Design review: a nanobody against 5-hydroxyisourate hydrolase

A lone tryptophan stands out in the histidine-rich site considered here, a patch of strands and loops on 5-hydroxyisourate hydrolase from Deinococcus radiodurans. The binder is a 119-residue nanobody. All structures and outcomes below are computed predictions, not measurements.

Target sequence: MSGHPGLTTHVLDTARGKPAAGVRVQLCRVTGDTRTPVTEAVTNSDGRTDAPLIERGSLKQGTYELTFHVADYFKGFVAAADPPFLDVVTLRFTVGDTSGHYHVPLVMTPWSYSTYRGS

Starting nanobody: EVQLVESGGGLVQPGGSLTLSCAASGFNIENVLMAWYRQAPGKKRELVAGILGPYRTTYMDSVKGRFTISRDNAKNSVYLQMNSLRAEDTAVYYCAALYDSDEDDGFYWGQGTLVTVSS

Folding the sequences together gives this model.
Amino acid sequence: MSGHPGLTTHVLDTARGKPAAGVRVQLCRVTGDTRTPVTEAVTNSDGRTDAPLIERGSLKQGTYELTFHVADYFKGFVAAADPPFLDVVTLRFTVGDTSGHYHVPLVMTPWSYSTYRGS
Amino acid sequence: EVQLVESGGGLVQPGGSLTLSCAASGFNIENVLMAWYRQAPGKKRELVAGILGPYRTTYMDSVKGRFTISRDNAKNSVYLQMNSLRAEDTAVYYCAALYDSDEDDGFYWGQGTLVTVSS
């Protein structure tokens, strides 16, 4: 089959310089004020999900929110604040071209994060 | 082909200053999160400072006000100016590029440069 994975992510723990394994990730599609669950996953040892968040051929146009449970990941980390500064991180983005691959990574510490559209 | 080459490490007295340099090749640093990490003997690697774009910087608490991360896009290089050095700053310092592709763990590392702060 021609095509790319639909939607993927990759979580990087920049405080410790490693992929972030064990991060709970939730994807929702947003229509107006309604959020409809699409998928949930936990990152593997590479900081990725074992399957794409949306499989090839299933990607639909629209607005999505991808939520990462950052505080739970950093629980017990000596540099993390109590109570944690970052609790969950939600990235809201749009999908226009459904034939494309959307790679939406999270680069994070207990006190900061960044995202970008990757490849 | 992605390479990061650190330089500028050495022996310096407490209270002294040192500038570390990191020359990048194989990619353009302009839109990539660049960072300095350090690892002291018997310790785990820790983030020292990061930079994304011209103004987005982060620092570990113990170096704030003493260290400055900067970059020069024309030279494709990142710098760490270290002032008011202390014995606890003794470590191997690593330049890192945090960007993601389908086949990588999201981190590219230099070889490291040793900084020793000692009387």
């Amino acid at each position: 089959m021609s095509g790319h994975p639909g939607l993927t992510t990759h979580v990087l723990d920049t405080a410790r310089g490693k992929p972030a394994a064990g991060v709970r990730v939730q994807l929702c599609r947003v229509t107006g004020d309604t959020r409809t669950p699409v998928t949930e996953a936990v990152t593997n040892s590479d900081g990725r999900t074992d399957a794409p968040l949306i499989e090839r051929g299933s990607l639909k146009q629209g607005t999505y929110e991808l939520t990462f449970h950052v505080a739970d990941y950093f629980k017990g980390f000596v540099a993390a604040a109590d109570p944690p500064f970052l609790d969950v991180v939600t990235l809201r983005f749009t999908v226009g071209d459904t034939s494309g691959h959307y790679h939406v990574p999270l680069v994070m510490t207990p006190w900061s994060y960044s995202t970008y559209r990757g490849s | 082909e992605v390479q990061l080459v650190e330089s500028g490490g050495g022996l310096v007295q407490p209270g002294g200053s040192l500038t570390l340099s990191c020359a990048a090749s194989g990619f353009n640093i302009e839109n990539v999160l660049m960072a300095w990490y350090r690892q002291a003997p018997g310790k785990k690697r820790e983030l020292v400072a990061g930079i994304l774009g011209p103004y987005r910087t982060t620092y570990m608490d113990s170096v704030k006000g003493r260290f400055t991360i900067s970059r020069d896009n024309a030279k494709n290089s990142v710098y760490l100016q270290m002032n008011s050095l202390r014995a606890e700053d003794t470590a191997v310092y690593y330049c890192a590029a945090l960007y993601d592709s389908d086949e990588d763990d999201g981190f590219y590392w230099g070889q490291g440069t040793l900084v020793t702060v000692s009387s």

Numbering runs sequentially along each chain and follows no antibody scheme. Each mutant is made from, and compared with, the baseline, meaning the best design so far.

F107D, in the binder's CDR3, is predicted to be highly unfavorable for binding. The phenylalanine lies against target L12, T14, G17 and K18, whereas the aspartate mutant cannot be placed on the target with any confidence. A short, charged side chain probably cannot stand in for a ring covering this surface. F107 stays.

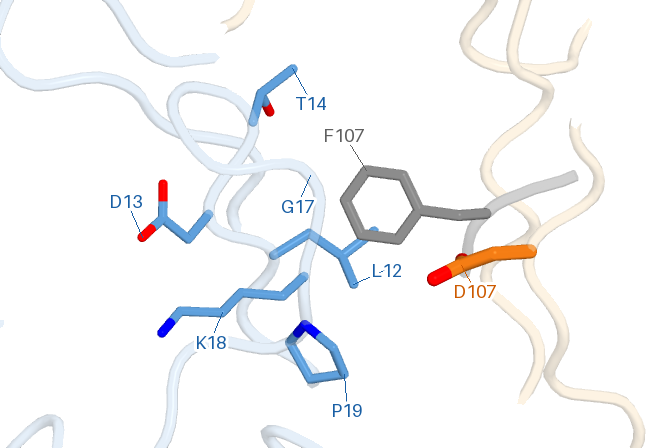
Binder F107D beside target L12, T14, G17 and K18, with the old side chain gray, the new one orange and target residues blue. Only one of the repeated predictions is pictured each time, with dashes for its possible hydrogen bonds; the text counts only contacts that most of the models share.

D100S in CDR3 is expected to raise affinity for the target. Serine retains the aspartate's hydrogen bonds to target H10 and H103. It gives up a salt bridge to R48 and packing against H103, but gains packing against P105 and a backbone hydrogen bond with Y116. A small, neutral hydroxyl seems to fit among these histidines better than a carboxylate. D100S enters the baseline.

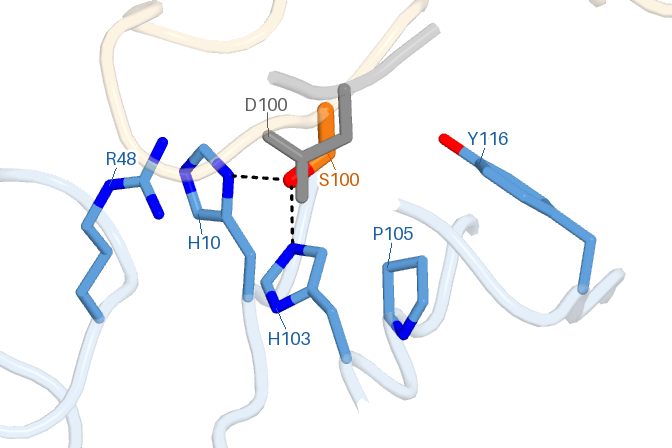
Binder D100S among target H10, R48, H103, P105 and Y116.

By the model's reckoning, the G53R/S101K/D104N/G106K mutant is a weaker binder than the baseline. Binder position 53, in CDR2, makes no lasting contact with either side chain. In CDR3, positions 101 and 104 lose their backbone hydrogen bonds with target R48, and K106 finds no stable partner. The nanobody shifts, and its framework L47 loses a backbone bond to target A15. Added positive charge near R48 may contribute, but no single replacement can be blamed. None is kept.

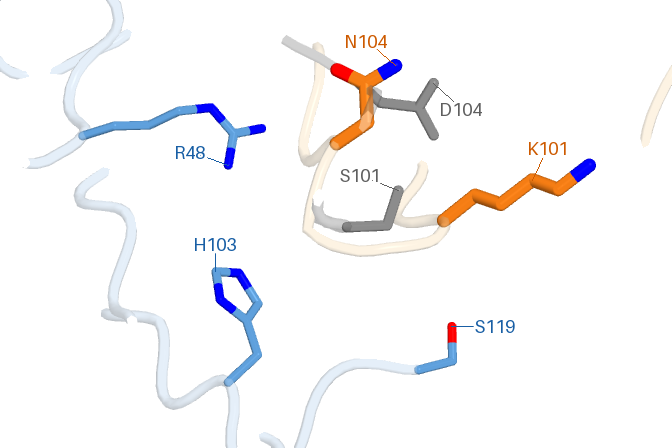
Binder S101K and D104N with target R48, H103 and S119.

For the L52T/L98M/S101V/D104E mutant, we'd expect binding to be weaker than the baseline's. Binder position 52 only grazes target S114 before and after, M98 adds target V107 to its T14 contact, and E104 preserves the backbone bond with target R48. V101 exchanges its own R48 bond for packing against target G118. Binder L47 again loses its bond to A15, and such losses may outweigh the new packing. The baseline stands.

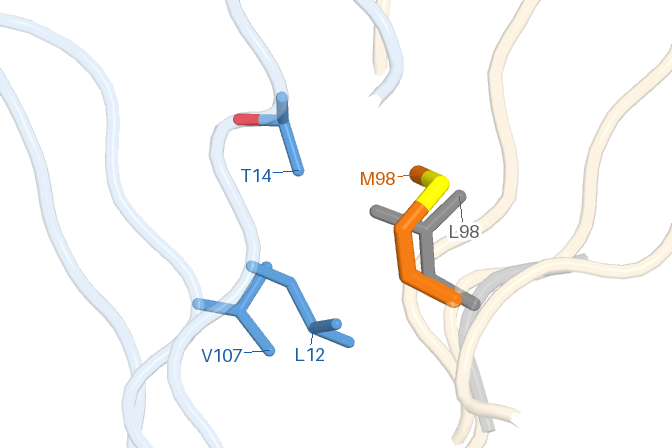
Binder L98M with target L12, T14 and V107.

Introducing L33Y/L98I/S101K/G106E into the binder lowers its predicted affinity. Position 33, in CDR1, moves from target V107 to T14, while position 98 leaves T14 for target L12, V107 and Y116. E106 forms a salt bridge with target R48, but K101 loses its hold there. The binder also shifts, and S100 no longer bonds to target H10 and H103, plausibly a greater cost than the salt bridge repays. This combination is dropped.

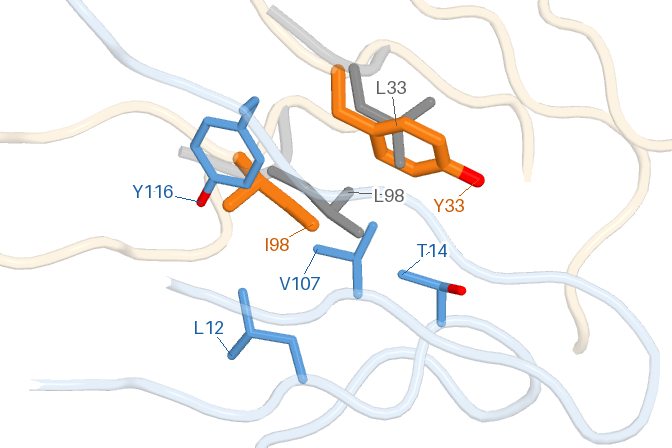
Binder L98I and L33Y with target L12, T14, V107 and Y116.

The thing to know about E103Y is that it leaves the predicted strength of the interaction about the same. This CDR3 glutamate only brushes target R48, and the tyrosine rests against target M1 instead. Gains and losses elsewhere appear to cancel: binder D102 gains a hydrogen bond to target T8, for instance, while framework W109 leaves target G17. The baseline is unchanged.

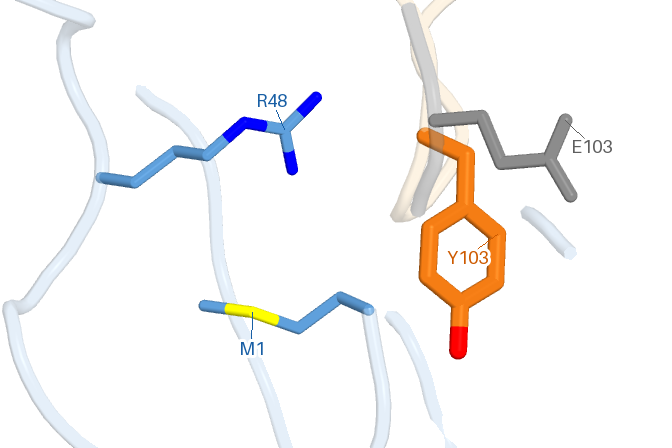
Binder E103Y with target M1 and R48.

D102L, also in CDR3, is computed to be roughly neutral for binding. Leucine packs against target H101 where aspartate forms a hydrogen bond, and it adds backbone bonds with target R48 and S119. These need no polar side chain on the binder, which may explain the tolerance. D102 is retained.

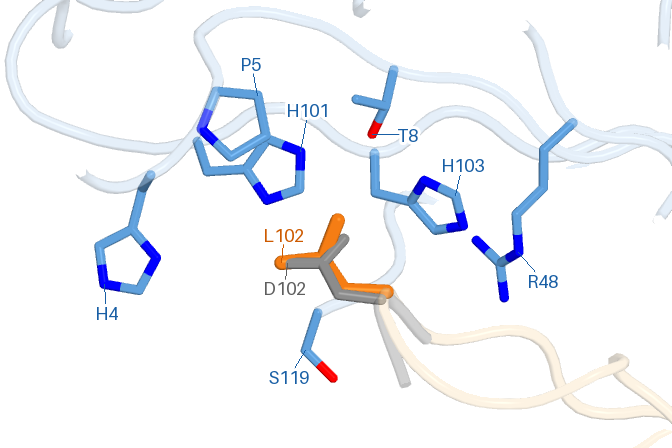
Binder D102L with target T8, R48, H101, H103 and S119.

Y99D/S101K/D104N/G106K in the binder is expected to lower affinity for the target. Position 99 loses its hydrogen bond to target S119, positions 101 and 104 lose their backbone bonds with target R48, and neither lysine settles on the target. Sharing S101K/D104N/G106K with an earlier weakened mutant makes that trio suspect, and leaves the effect of Y99D unresolved. The set is discarded.

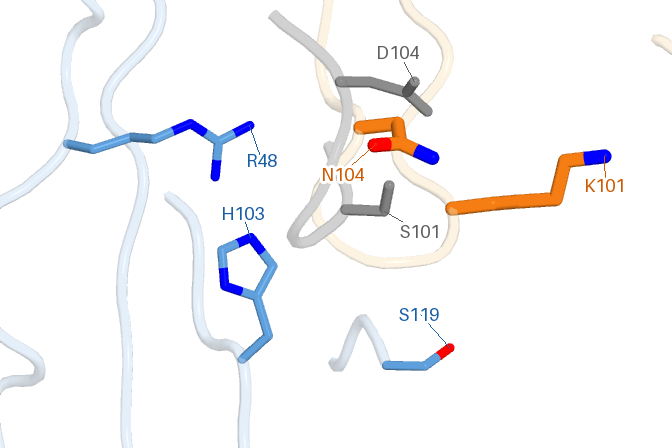
Binder D104N and S101K near target R48, H103 and S119.

By the model's reckoning, the L98I mutant is a stronger binder than the baseline. At this position at the start of CDR3, leucine packs against target T14, while isoleucine covers both T14 and V107. Binder F107 also gains packing on T14, although L33 and L47 lose theirs on target V107 and T14 respectively. Branching nearer the backbone may suit this surface, a benefit hidden when L98I comes with L33Y/S101K/G106E. It joins D100S in the baseline.

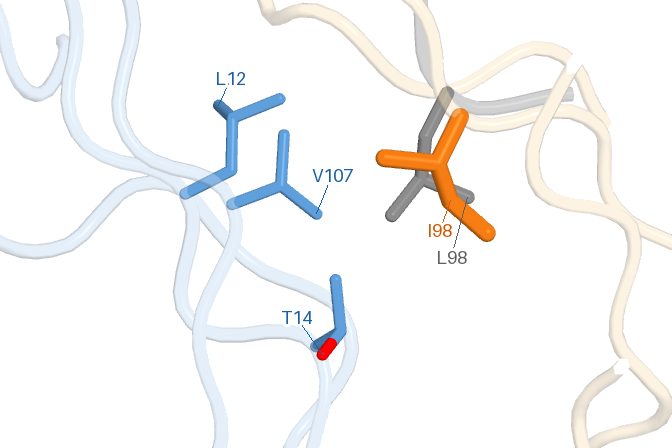
Binder L98I with target L12, T14 and V107.

For the L33F mutant, we'd expect weaker binding than the baseline's. The CDR1 leucine now just skims target T14 and V107. Phenylalanine does pack against V107, but binder Y37 loses packing with target T14, as does binder Y99 with target Y116. The larger ring may win its contact by unsettling others. L33 stays.

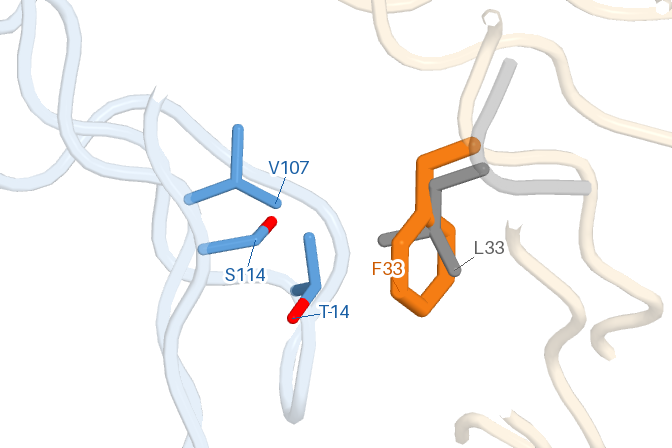
Binder L33F with target T14, V107 and S114.

Introducing Y55D/T58E/E103Y/D105E into the binder raises its modelled affinity. In CDR2, position 55 has no persistent contact in either form, while E58 keeps threonine's hydrogen bond to target W111 and also reaches S112. In CDR3, Y103 packs against and hydrogen-bonds to target H4, and E105 gives up packing on target P19. Binder D102 gains bonds to target T8 and H103. The longer reach of E58 is a plausible contributor, since E103Y alone is about neutral on an earlier baseline, but the credit cannot be divided. All four are carried forward.

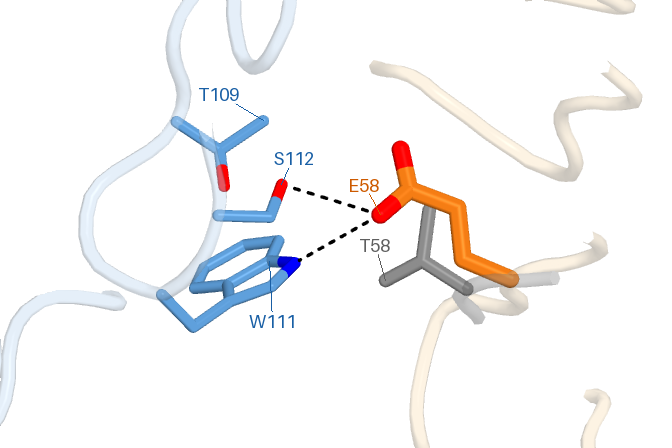
Binder T58E with target T109, W111 and S112.

The thing to know about Y99H is that it leaves predicted binding essentially alone. Histidine lies against target Y116 as tyrosine does, suggesting that either ring serves here. Binder E58 loses its bond to target W111 and D102 its backbone bond with target R48, while Y103 gains packing on target M1. The baseline keeps Y99.

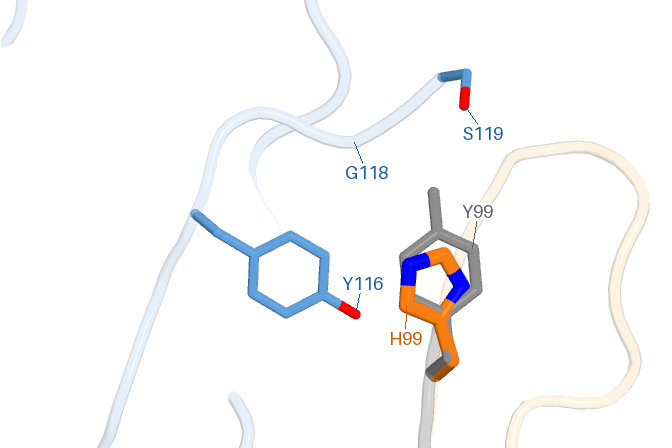
Binder Y99H with target Y116, G118 and S119.

G106W is predicted to be unfavorable for binding. This CDR3 glycine lightly touches target H10 and L12, and tryptophan, for all its size, only grazes L12. Binder S100 loses its hydrogen bond and packing with H10, and Y99 comes off target Y116. The loop probably needs glycine's small size or flexibility, so G106 remains.

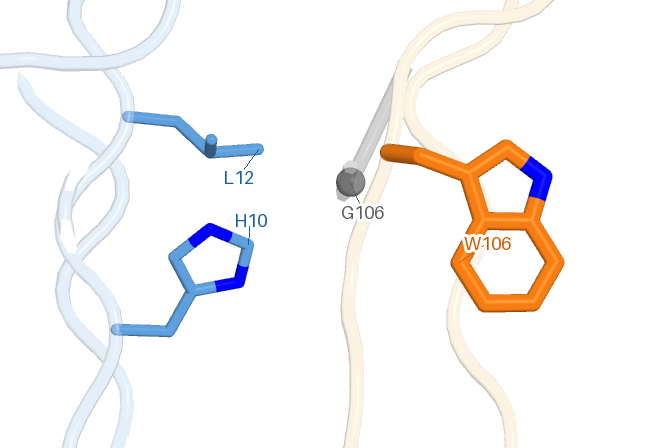
Binder G106W with target H10 and L12.

S101K/Y103G/D104N/G106K in the binder is expected to lower affinity. K101 loses the backbone bond with target R48 and most of its contact with S119. G103 trades target H4 for backbone bonds with target R48 and H103, N104 still bonds to R48, and K106 has no steady partner. Binder I98, Y99 and S100 lose contacts with target V107, Y116 and H10 respectively, suggesting a less well seated CDR3. These replacements are not adopted.

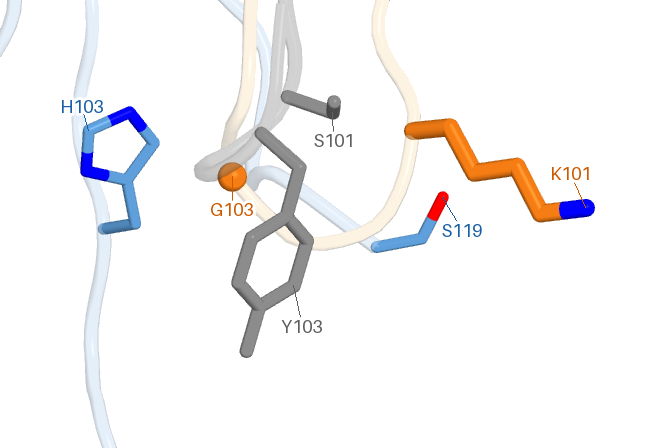
Binder Y103G and S101K with target H103 and S119, the old binder overlaid on the new pose.

The best design overall carries Y55D/T58E/L98I/D100S/E103Y/D105E. It is predicted to bind far better than the starting nanobody, and its interface is modelled with confidence.

Final nanobody: EVQLVESGGGLVQPGGSLTLSCAASGFNIENVLMAWYRQAPGKKRELVAGILGPDRTEYMDSVKGRFTISRDNAKNSVYLQMNSLRAEDTAVYYCAAIYSSDYDEGFYWGQGTLVTVSS

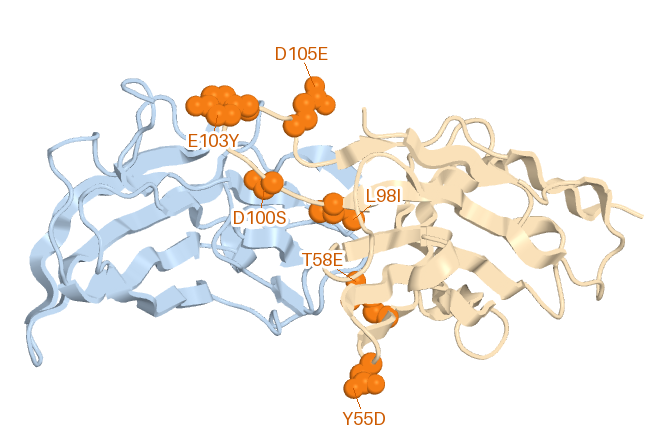
The whole final complex, with the target pale blue, the binder pale orange and side chains that differ from the start as orange spheres.

The predictions favor a binder that covers target L12, T14 and V107 with hydrophobic side chains, namely phenylalanine at 107 and isoleucine at 98, and offers a small hydroxyl at 100 to target H10 and H103. Framework Y37, L47 and W109 support these along target T14 to G17. Glutamate at 58, facing target W111 and S112, and tyrosine at 103, facing target H4, are favored as part of a group. Target R48 is held through backbone bonds with CDR3, with no apparent need for a salt bridge. Binder position 99 tolerates histidine, and 102 tolerates leucine.

On the binder, the predictions argue against aspartate at 107, an aromatic ring at 33 and a large side chain in place of G106. Every combination replacing S101 with lysine or valine also fares worse, though neither replacement is tested alone.